# Design review of a nanobody against Chironomini protein C10

Target, protein C10 from Chironomini (possibly a single domain): MSHSINLETTRSILIDILKAITLPENSKRINDAKSASGKETIKFFQNVFPIVMEIQMQVVTKYGFAGREGLVLYEQLVREFENTDQEIARLREQIRQNYLPPMSSGSSPDILI

Starting nanobody, numbered sequentially along its chain: QVQLVETGGGLVQPGGSLRLSCTASGFPVYEFVITWYRQAPGKQRELVAVIFKWKMIPNYTDSVRGRFTISRDNTKNMVYLQMNSLKPEDTAVYYCNVLNFKSWGQGTQVTVSS

Structure prediction before any mutation:
């Protein structure tokens, strides 16, 4: 199966990820994990990041991006479009807000994403 | 084809230093979030350090903060864990991985013993 996809399909995948994150069940899982993590960055990565990544993986698998190789291809594809398309970049930023650590939680202010 | 291999472990005295290496094949390390985990005998695997694909500063678990440094060499496609001021409680098998990967390599044994 080919993993070549165009800009429109890439946009659809990102929108589907955002929809999945905002489903009530998933939003509750994420918020509960955030509350359990407090302000410690490492606990955030232990508790929150895996949930968001699991949701993302479930979506991209439906588009044929499974396993290590599939994840690598997906990230490379999305990165290419993110560099050249404003809407893709904005969608990726919205998704990142769900798994990036808090900016003031002992992290350096030199954070760019 | 997509693989990470850990090397650099060994036996060291308390207060000593080691540098662990994580060699990646099949993907560039700068595109992914890379982690180091460790597992001591009879314990669960725990996150030790994380380096991001963005310009974020790496992060560490409290027990190693200030002693361990994670870094990346994109030219060699490697990630390192510099371990200073080693303590017996740092004794473990150390693993590197991409955060989303569910399978683990063989790891590299670090033993801190007087």
């Amino acid at each position: 199966m080919s993993h070549s996809i165009n800009l429109e399909t890439t946009r659809s995948i990102l929108i589907d990820i955002l929809k999945a994150i905002t489903l009530p069940e998933n939003s509750k899982r994420i918020n509960d994990a955030k509350s359990a993590s407090g302000k410690e960055t490492i606990k955030f990565f232990q508790n929150v990041f895996p949930i968001v990544m699991e949701i993302q993986m479930q979506v991209v698998t439906k588009y044929g991006f499974a396993g290590r190789e599939g994840l690598v291809l997906y990230e490379q594809l999305v990165r290419e479009f993110e560099n050249t398309d404003q809407e893709i970049a904005r969608l990726r930023e919205q998704i990142r807000q769900n798994y990036l650590p808090p900016m003031s939680s002992g992290s350096s202010p030199d954070i760019l994403i | 084809q997509v693989q990470l291999v850990e090397t650099g472990g060994g036996l060291v005295q308390p207060g000593g230093s080691l540098r662990l290496s994580c060699t990646a094949s099949g993907f560039p390390v700068y595109e992914f979030v890379i982690t180091w985990y460790r597992q001591a005998p009879g314990k669960q695997r725990e996150l030790v350090a994380v380096i991001f694909k963005w310009k974020m500063i790496p992060n560490y678990t409290d027990s190693v903060r200030g002693r361990f440094t994670i870094s990346r060499d994109n030219t060699k496609n490697m990630v390192y864990l510099q371990m200073n001021s080693l303590k017996p409680e740092d004794t473990a098998v150390y693993y590197c991985n991409v955060l989303n990967f569910k399978s683990w390599g063989q790891g590299t044994q670090v033993t801190v013993s007087s």

All structures and outcomes below were predicted by computation, and none was tested experimentally.

1. The first candidate made two replacements in the binder, Y30->E + I57->R. Y30 in CDR1 had only grazed target R79, and I57 in CDR2 had no consistent partner. The pair seemed to help predicted binding and became the working design. Neither new residue settled against the target, so direct contacts did not explain the gain, and neither replacement could be credited alone.

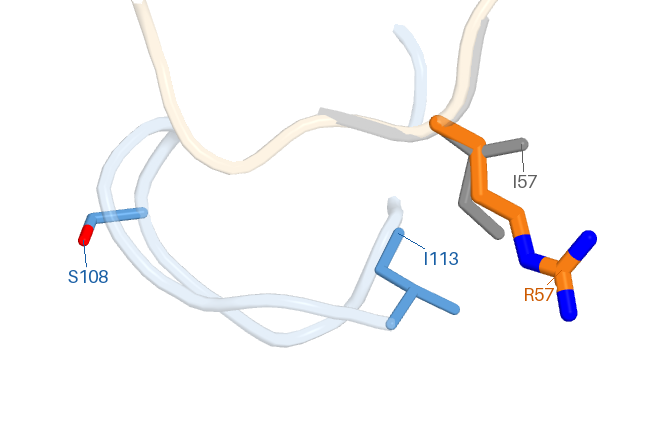
Close-up of I57->R near target S108 and I113, with the old side chain in gray, the new one in orange and target residues in blue. The close-ups each come from a single predicted structure, whose polar contacts are dashed; only those that persist from model to model count as bonds in the text.

2. F32->Y added a hydroxyl to a CDR1 ring that lay against target V72 and E75. Introducing it lowered the predicted affinity, and F32 stayed. The tyrosine made only marginal contact with the same residues. The ring probably sat against this helix in a way that left little room for an added polar group.

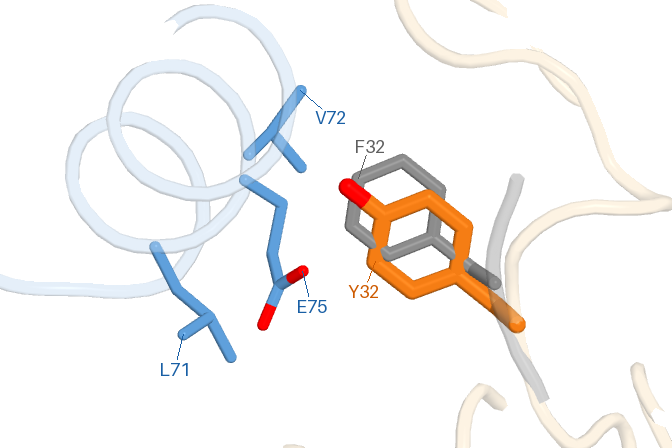
F32->Y beside target L71, V72 and E75.

3. W54->Y exchanged one aromatic residue for another in CDR2, where the tryptophan rested on target P109. The computed verdict was reduced binding, and the working design was unchanged. The variant could not be placed reliably on the target, so there were no trustworthy contacts from which to infer a cause.

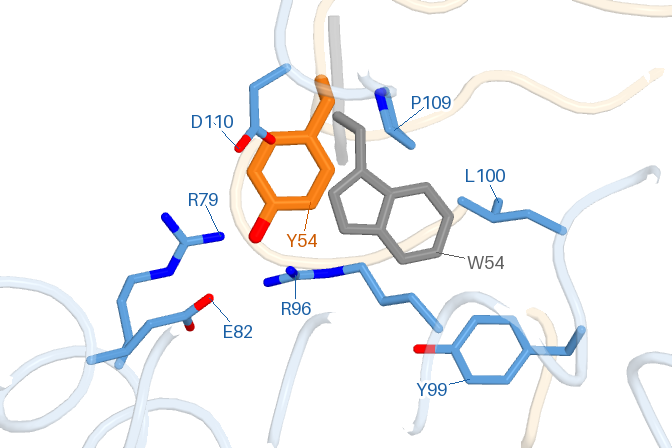
W54->Y laid onto the working design's pose, among target residues including R79, E82, R96 and P109.

4. R57->N + F101->Q put amides in CDR2 and CDR3. Binder R57 had no lasting contact, whereas F101 leaned on target R68 and L71. Benchmarked against the working design, this candidate ranked far lower for predicted binding and was dropped. No dependable bound arrangement emerged. Loss of the phenyl ring's packing was a plausible cause, although the effects of the two replacements could not be separated.

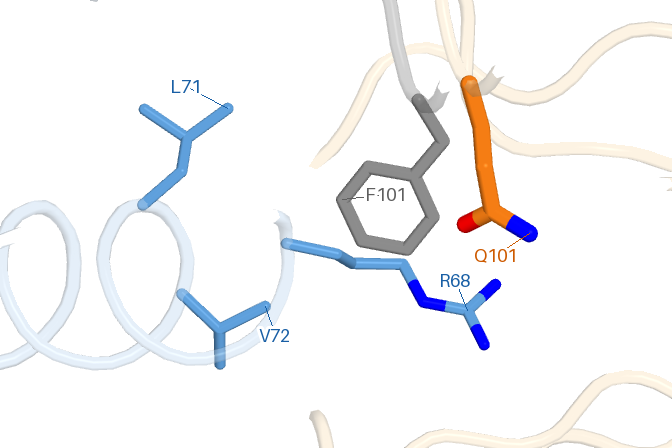
F101->Q with target R68, L71 and V72.

5. E31->Y + K53->S replaced two charged binder residues near target R79: E31 in CDR1 lay against it, and K53 in CDR2 just reached it. The outcome was a more stable modelled complex, and both replacements were carried forward. Y31 spread across target Q76 and R79, while S53 hydrogen-bonded to R79. Binder P28 and W54 also picked up target Q76 and F45, respectively, though F101 lost target L71. The broad tyrosine ring may have covered the helix better, and removing the lysine may have eased repulsion from the arginine. Either or both could have mattered.

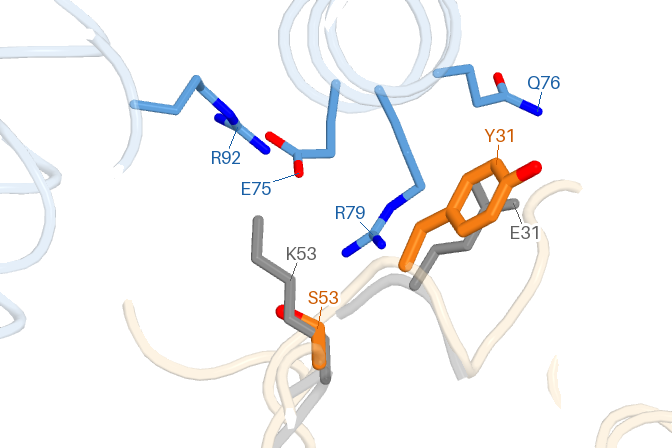
E31->Y + K53->S among target E75, Q76, R79 and R92.

6. S103->Y placed a large ring at the end of CDR3, where the serine hydrogen-bonded to target R68. The variant was expected to keep about the affinity of the working design and was not adopted. Y103 only brushed R68, which suggested that the serine's hydrogen bond was worth little overall, as is common where water can take a partner's place.

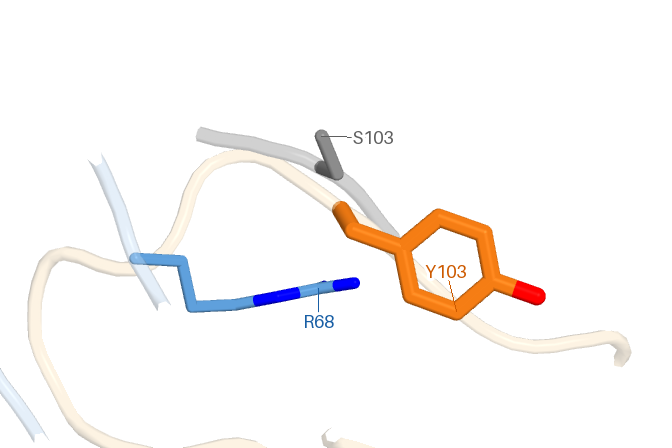
S103->Y next to target R68.

7. S103->N replaced the same serine, the hydrogen-bond partner of target R68, with a small amide. This seemed not to matter for predicted binding, so S103 remained. The asparagine hardly engaged R68, and binder K55 lost its contact with target I113. As with tyrosine, the result implied that the serine's bond could be given up at little cost.

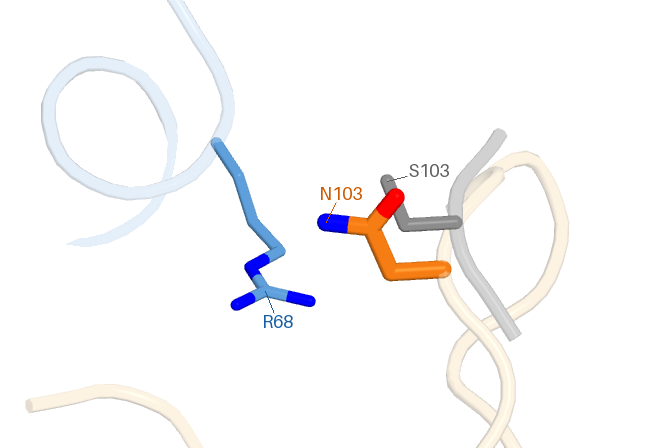
S103->N next to target R68.

8. F32->N + L99->I altered two hydrophobic binder residues. F32 lay on target V72 and E75, and L99 in CDR3 met target F45 and F49. Introducing the pair sharply lowered the predicted affinity, and it was discarded. N32 scarcely reached the ring's former partners, and I99 kept F49 but not F45. Contacts shifted elsewhere too: binder W54 left target F45 and L100, while F101 regained target L71. Trading a well-seated ring for a short polar side chain probably hurt, but the altered branching at position 99 may have contributed.

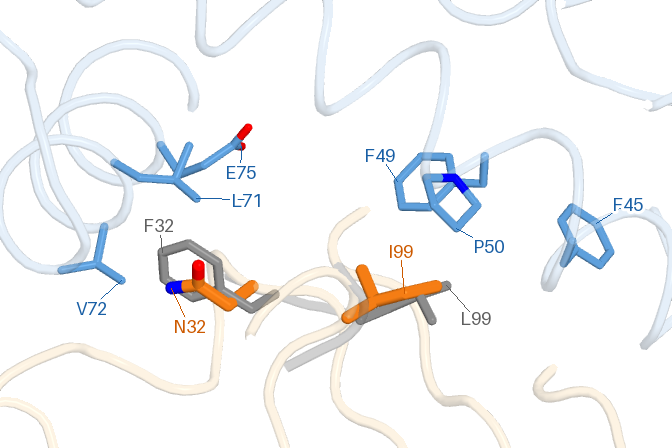
F32->N + L99->I with target F45, F49, P50, L71, V72 and E75.

9. F32->L kept a hydrophobic side chain where the binder's ring met target V72 and E75. The verdict was reduced binding in the prediction, and F32 was retained. Leucine held V72 but not E75. Binder V2 also came away from target R68, E69 and V72, and new contacts such as binder F27 with target Q76 did not compensate. Hydrophobicity alone appeared insufficient at position 32, which seemed to favor the reach and flat shape of an unsubstituted phenyl ring.

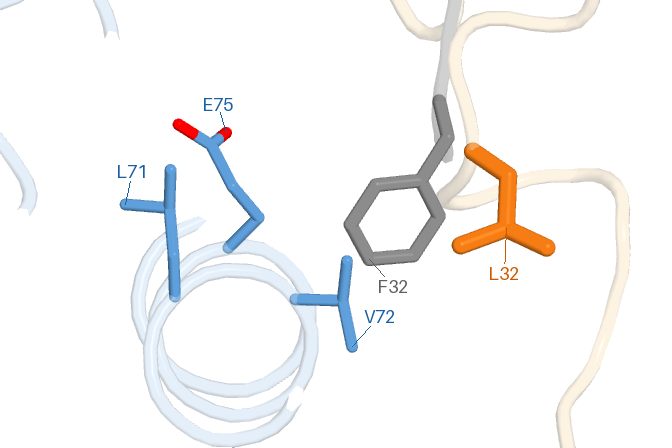
F32->L beside target L71, V72 and E75.

10. V33->D put a carboxylate in CDR1, where valine had nestled against target F45 and F49. Benchmarked against the working design, the variant ranked higher for predicted binding and took its place. D33 itself only skimmed target F45, F49 and Y99, but its surroundings rearranged. Binder V2 gained a backbone hydrogen bond to target E69, F32 reached target Q76, and L47 reached target F45. Meanwhile binder W54 left target F45 and Y99, and M56 left target P101. The gain may therefore have come from a different seating of the nanobody, since the aspartate's own contacts did not account for it.

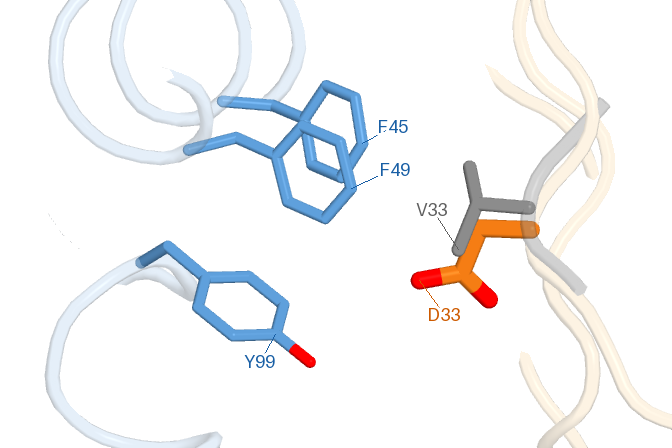
V33->D near target F45, F49 and Y99.

11. F101->H substituted a smaller, more polar ring for the CDR3 phenylalanine resting on target R68. The outcome was a less stable modelled complex, so F101 stayed. Histidine still lay against R68, but neighboring binder N100 lost contact with target M53. The phenyl ring may have offered a better surface for the arginine's long side chain and helped to position the loop.

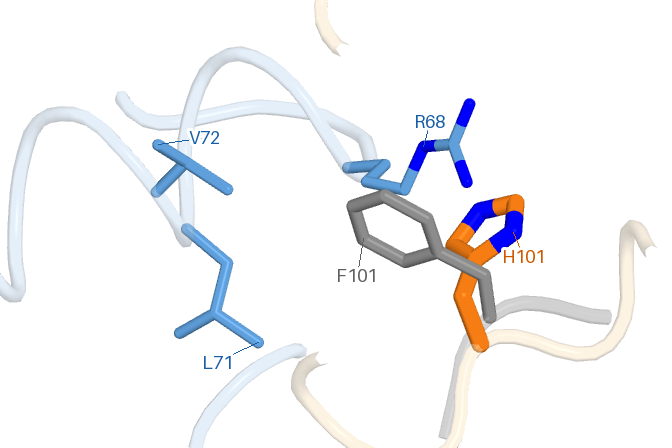
F101->H with target R68, L71 and V72.

12. F101->S exchanged that same ring on target R68 for a short, hydroxyl-bearing side chain. The variant was predicted to lose affinity and was set aside. Serine both touched R68 and hydrogen-bonded to it. The added bond apparently could not repay the loss of a broad nonpolar surface, a reading consistent with the histidine and glutamine candidates.

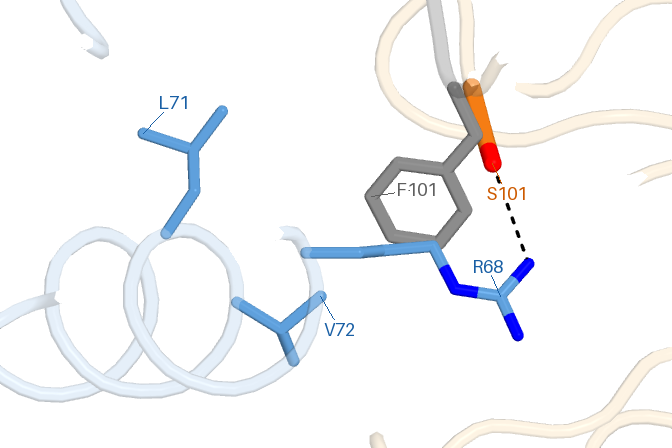
F101->S with target R68, L71 and V72.

13. W54->D replaced the CDR2 tryptophan, which by then lay against target R79, E82 and R96, with a small acid. It seemed to help predicted binding and entered the working design. D54 formed a salt bridge with target R96, although it also sat near the like charge of target E93. Binder D33 gained its own salt bridge to R96 and S53 hydrogen-bonded to target R92, while R57 lost target L112. Charge pairing with this basic patch probably outweighed the lost bulk, an advantage that the earlier, neutral tyrosine could not have offered.

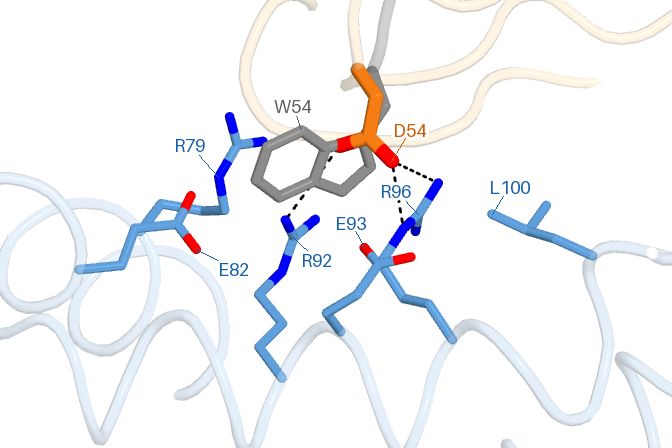
W54->D among target R79, E82, R92, E93, R96 and L100.

14. G26->K + Y31->H changed two CDR1 positions. G26 lay at the fringe of target V72 and Q76, while Y31 covered target Q76, R79 and E80 and made a backbone hydrogen bond to R79. Introducing the pair left the predicted affinity about the same, and neither replacement was kept. K26 remained as peripheral as the glycine. H31 preserved the backbone bond and packing with R79 but gave up Q76 and E80. Those contacts appeared dispensable, unless the lysine had offset their loss.

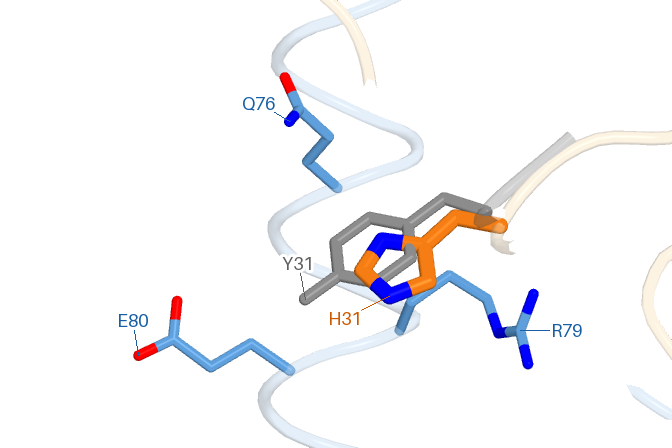
Y31->H alongside target Q76, R79 and E80.

15. T35->N put an amide at a CDR1 position where threonine touched target F45. The computed verdict was essentially unchanged binding, and T35 stayed. Asparagine made only glancing contact with target F45 and F49, suggesting that the threonine's packing contributed little.

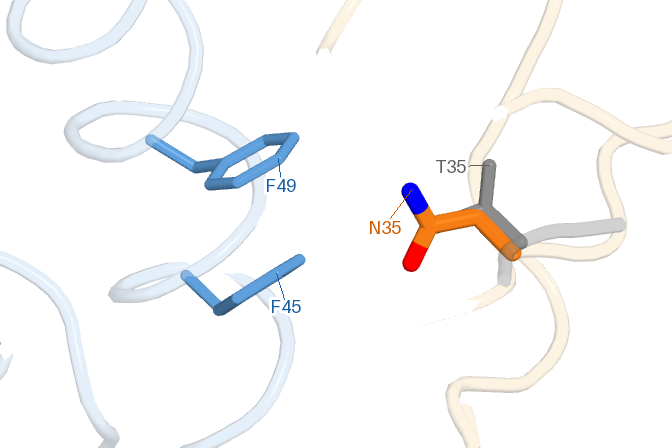
T35->N near target F45 and F49.

16. Y31->N + F101->H altered the binder's ring over target Q76, R79 and E80 together with its ring on target R68. Benchmarked against the working design, the candidate ranked lower for predicted binding and was not taken forward. N31 kept only the packing and backbone bond with R79. H101 lay against R68 and hydrogen-bonded to its backbone, while binder S103 lost its bond to R68 and L99 gained target M53. F101->H had already been unfavorable alone and may have explained this result, leaving the effect of Y31->N uncertain.

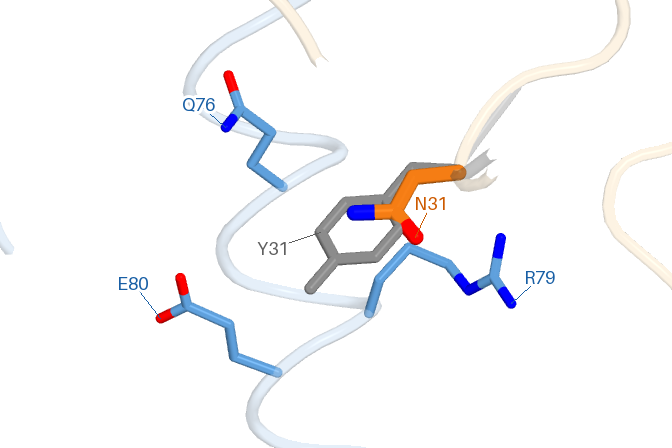
Y31->N alongside target Q76, R79 and E80.

17. F32->G + S103->Y removed the binder side chain spanning target V72, E75 and Q76 and enlarged the one hydrogen-bonded to target R68. The outcome was a much less stable modelled complex, and the working design stood. G32 had no persistent contact, whereas Y103 lay against R68 and made a backbone hydrogen bond to it. Binder Y31 also lost target E80, and N100 lost target M53. Because S103->Y had been roughly neutral in an earlier design, the likelier cause was glycine, which removed the ring and may have loosened CDR1.

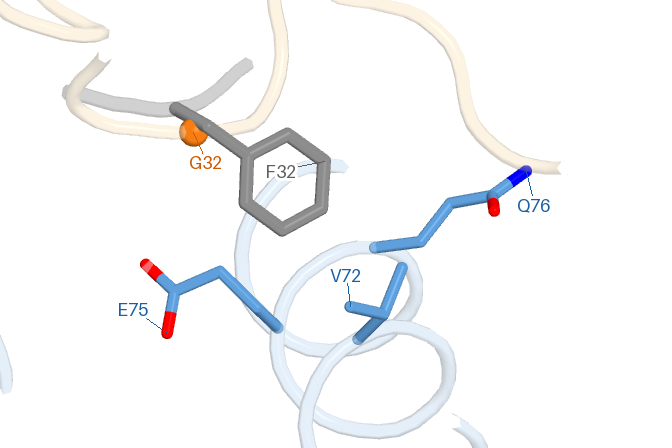
F32->G beside target V72, E75 and Q76.

The best design overall was candidate 13, which carried Y30->E + E31->Y + V33->D + K53->S + W54->D + I57->R. It ranked far above the starting nanobody for predicted binding, and its interface was modelled with confidence.

Final nanobody: QVQLVETGGGLVQPGGSLRLSCTASGFPVEYFDITWYRQAPGKQRELVAVIFSDKMRPNYTDSVRGRFTISRDNTKNMVYLQMNSLKPEDTAVYYCNVLNFKSWGQGTQVTVSS

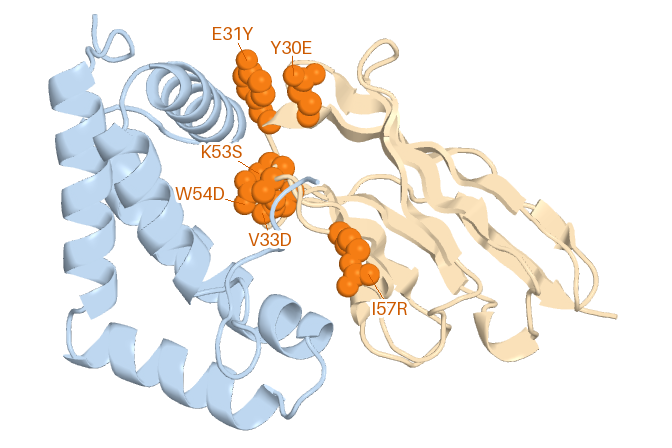
The whole final complex, with the target in pale blue, the binder in pale orange and side chains that differ from the start as orange spheres.

The predictions favored a binder that laid aromatic rings along the target's helical stretch from R68 to E80. Phenylalanine was preferred at binder position 32, against target V72, E75 and Q76, and at position 101, against target R68. Position 31 looked more permissive: tyrosine arrived in a favorable pair of replacements, and histidine was tolerated in another.

Around target R92 and R96, the predictions favored small polar and acidic side chains. Binder D33 and D54 were each favorable as single replacements and ended up paired with R96, while S53 bonded to R92. Binder L47, V50 and F52 covered target F45 with nonpolar surface, but they were never varied, so their importance remained unknown.

Replacements at binder positions 26, 35 and 103 brought no evident gain in predicted binding. The changes the predictions argued against were tyrosine at position 54, shrinking or hydroxylating F32, and exchanging F101 for a polar residue, even one that added a hydrogen bond.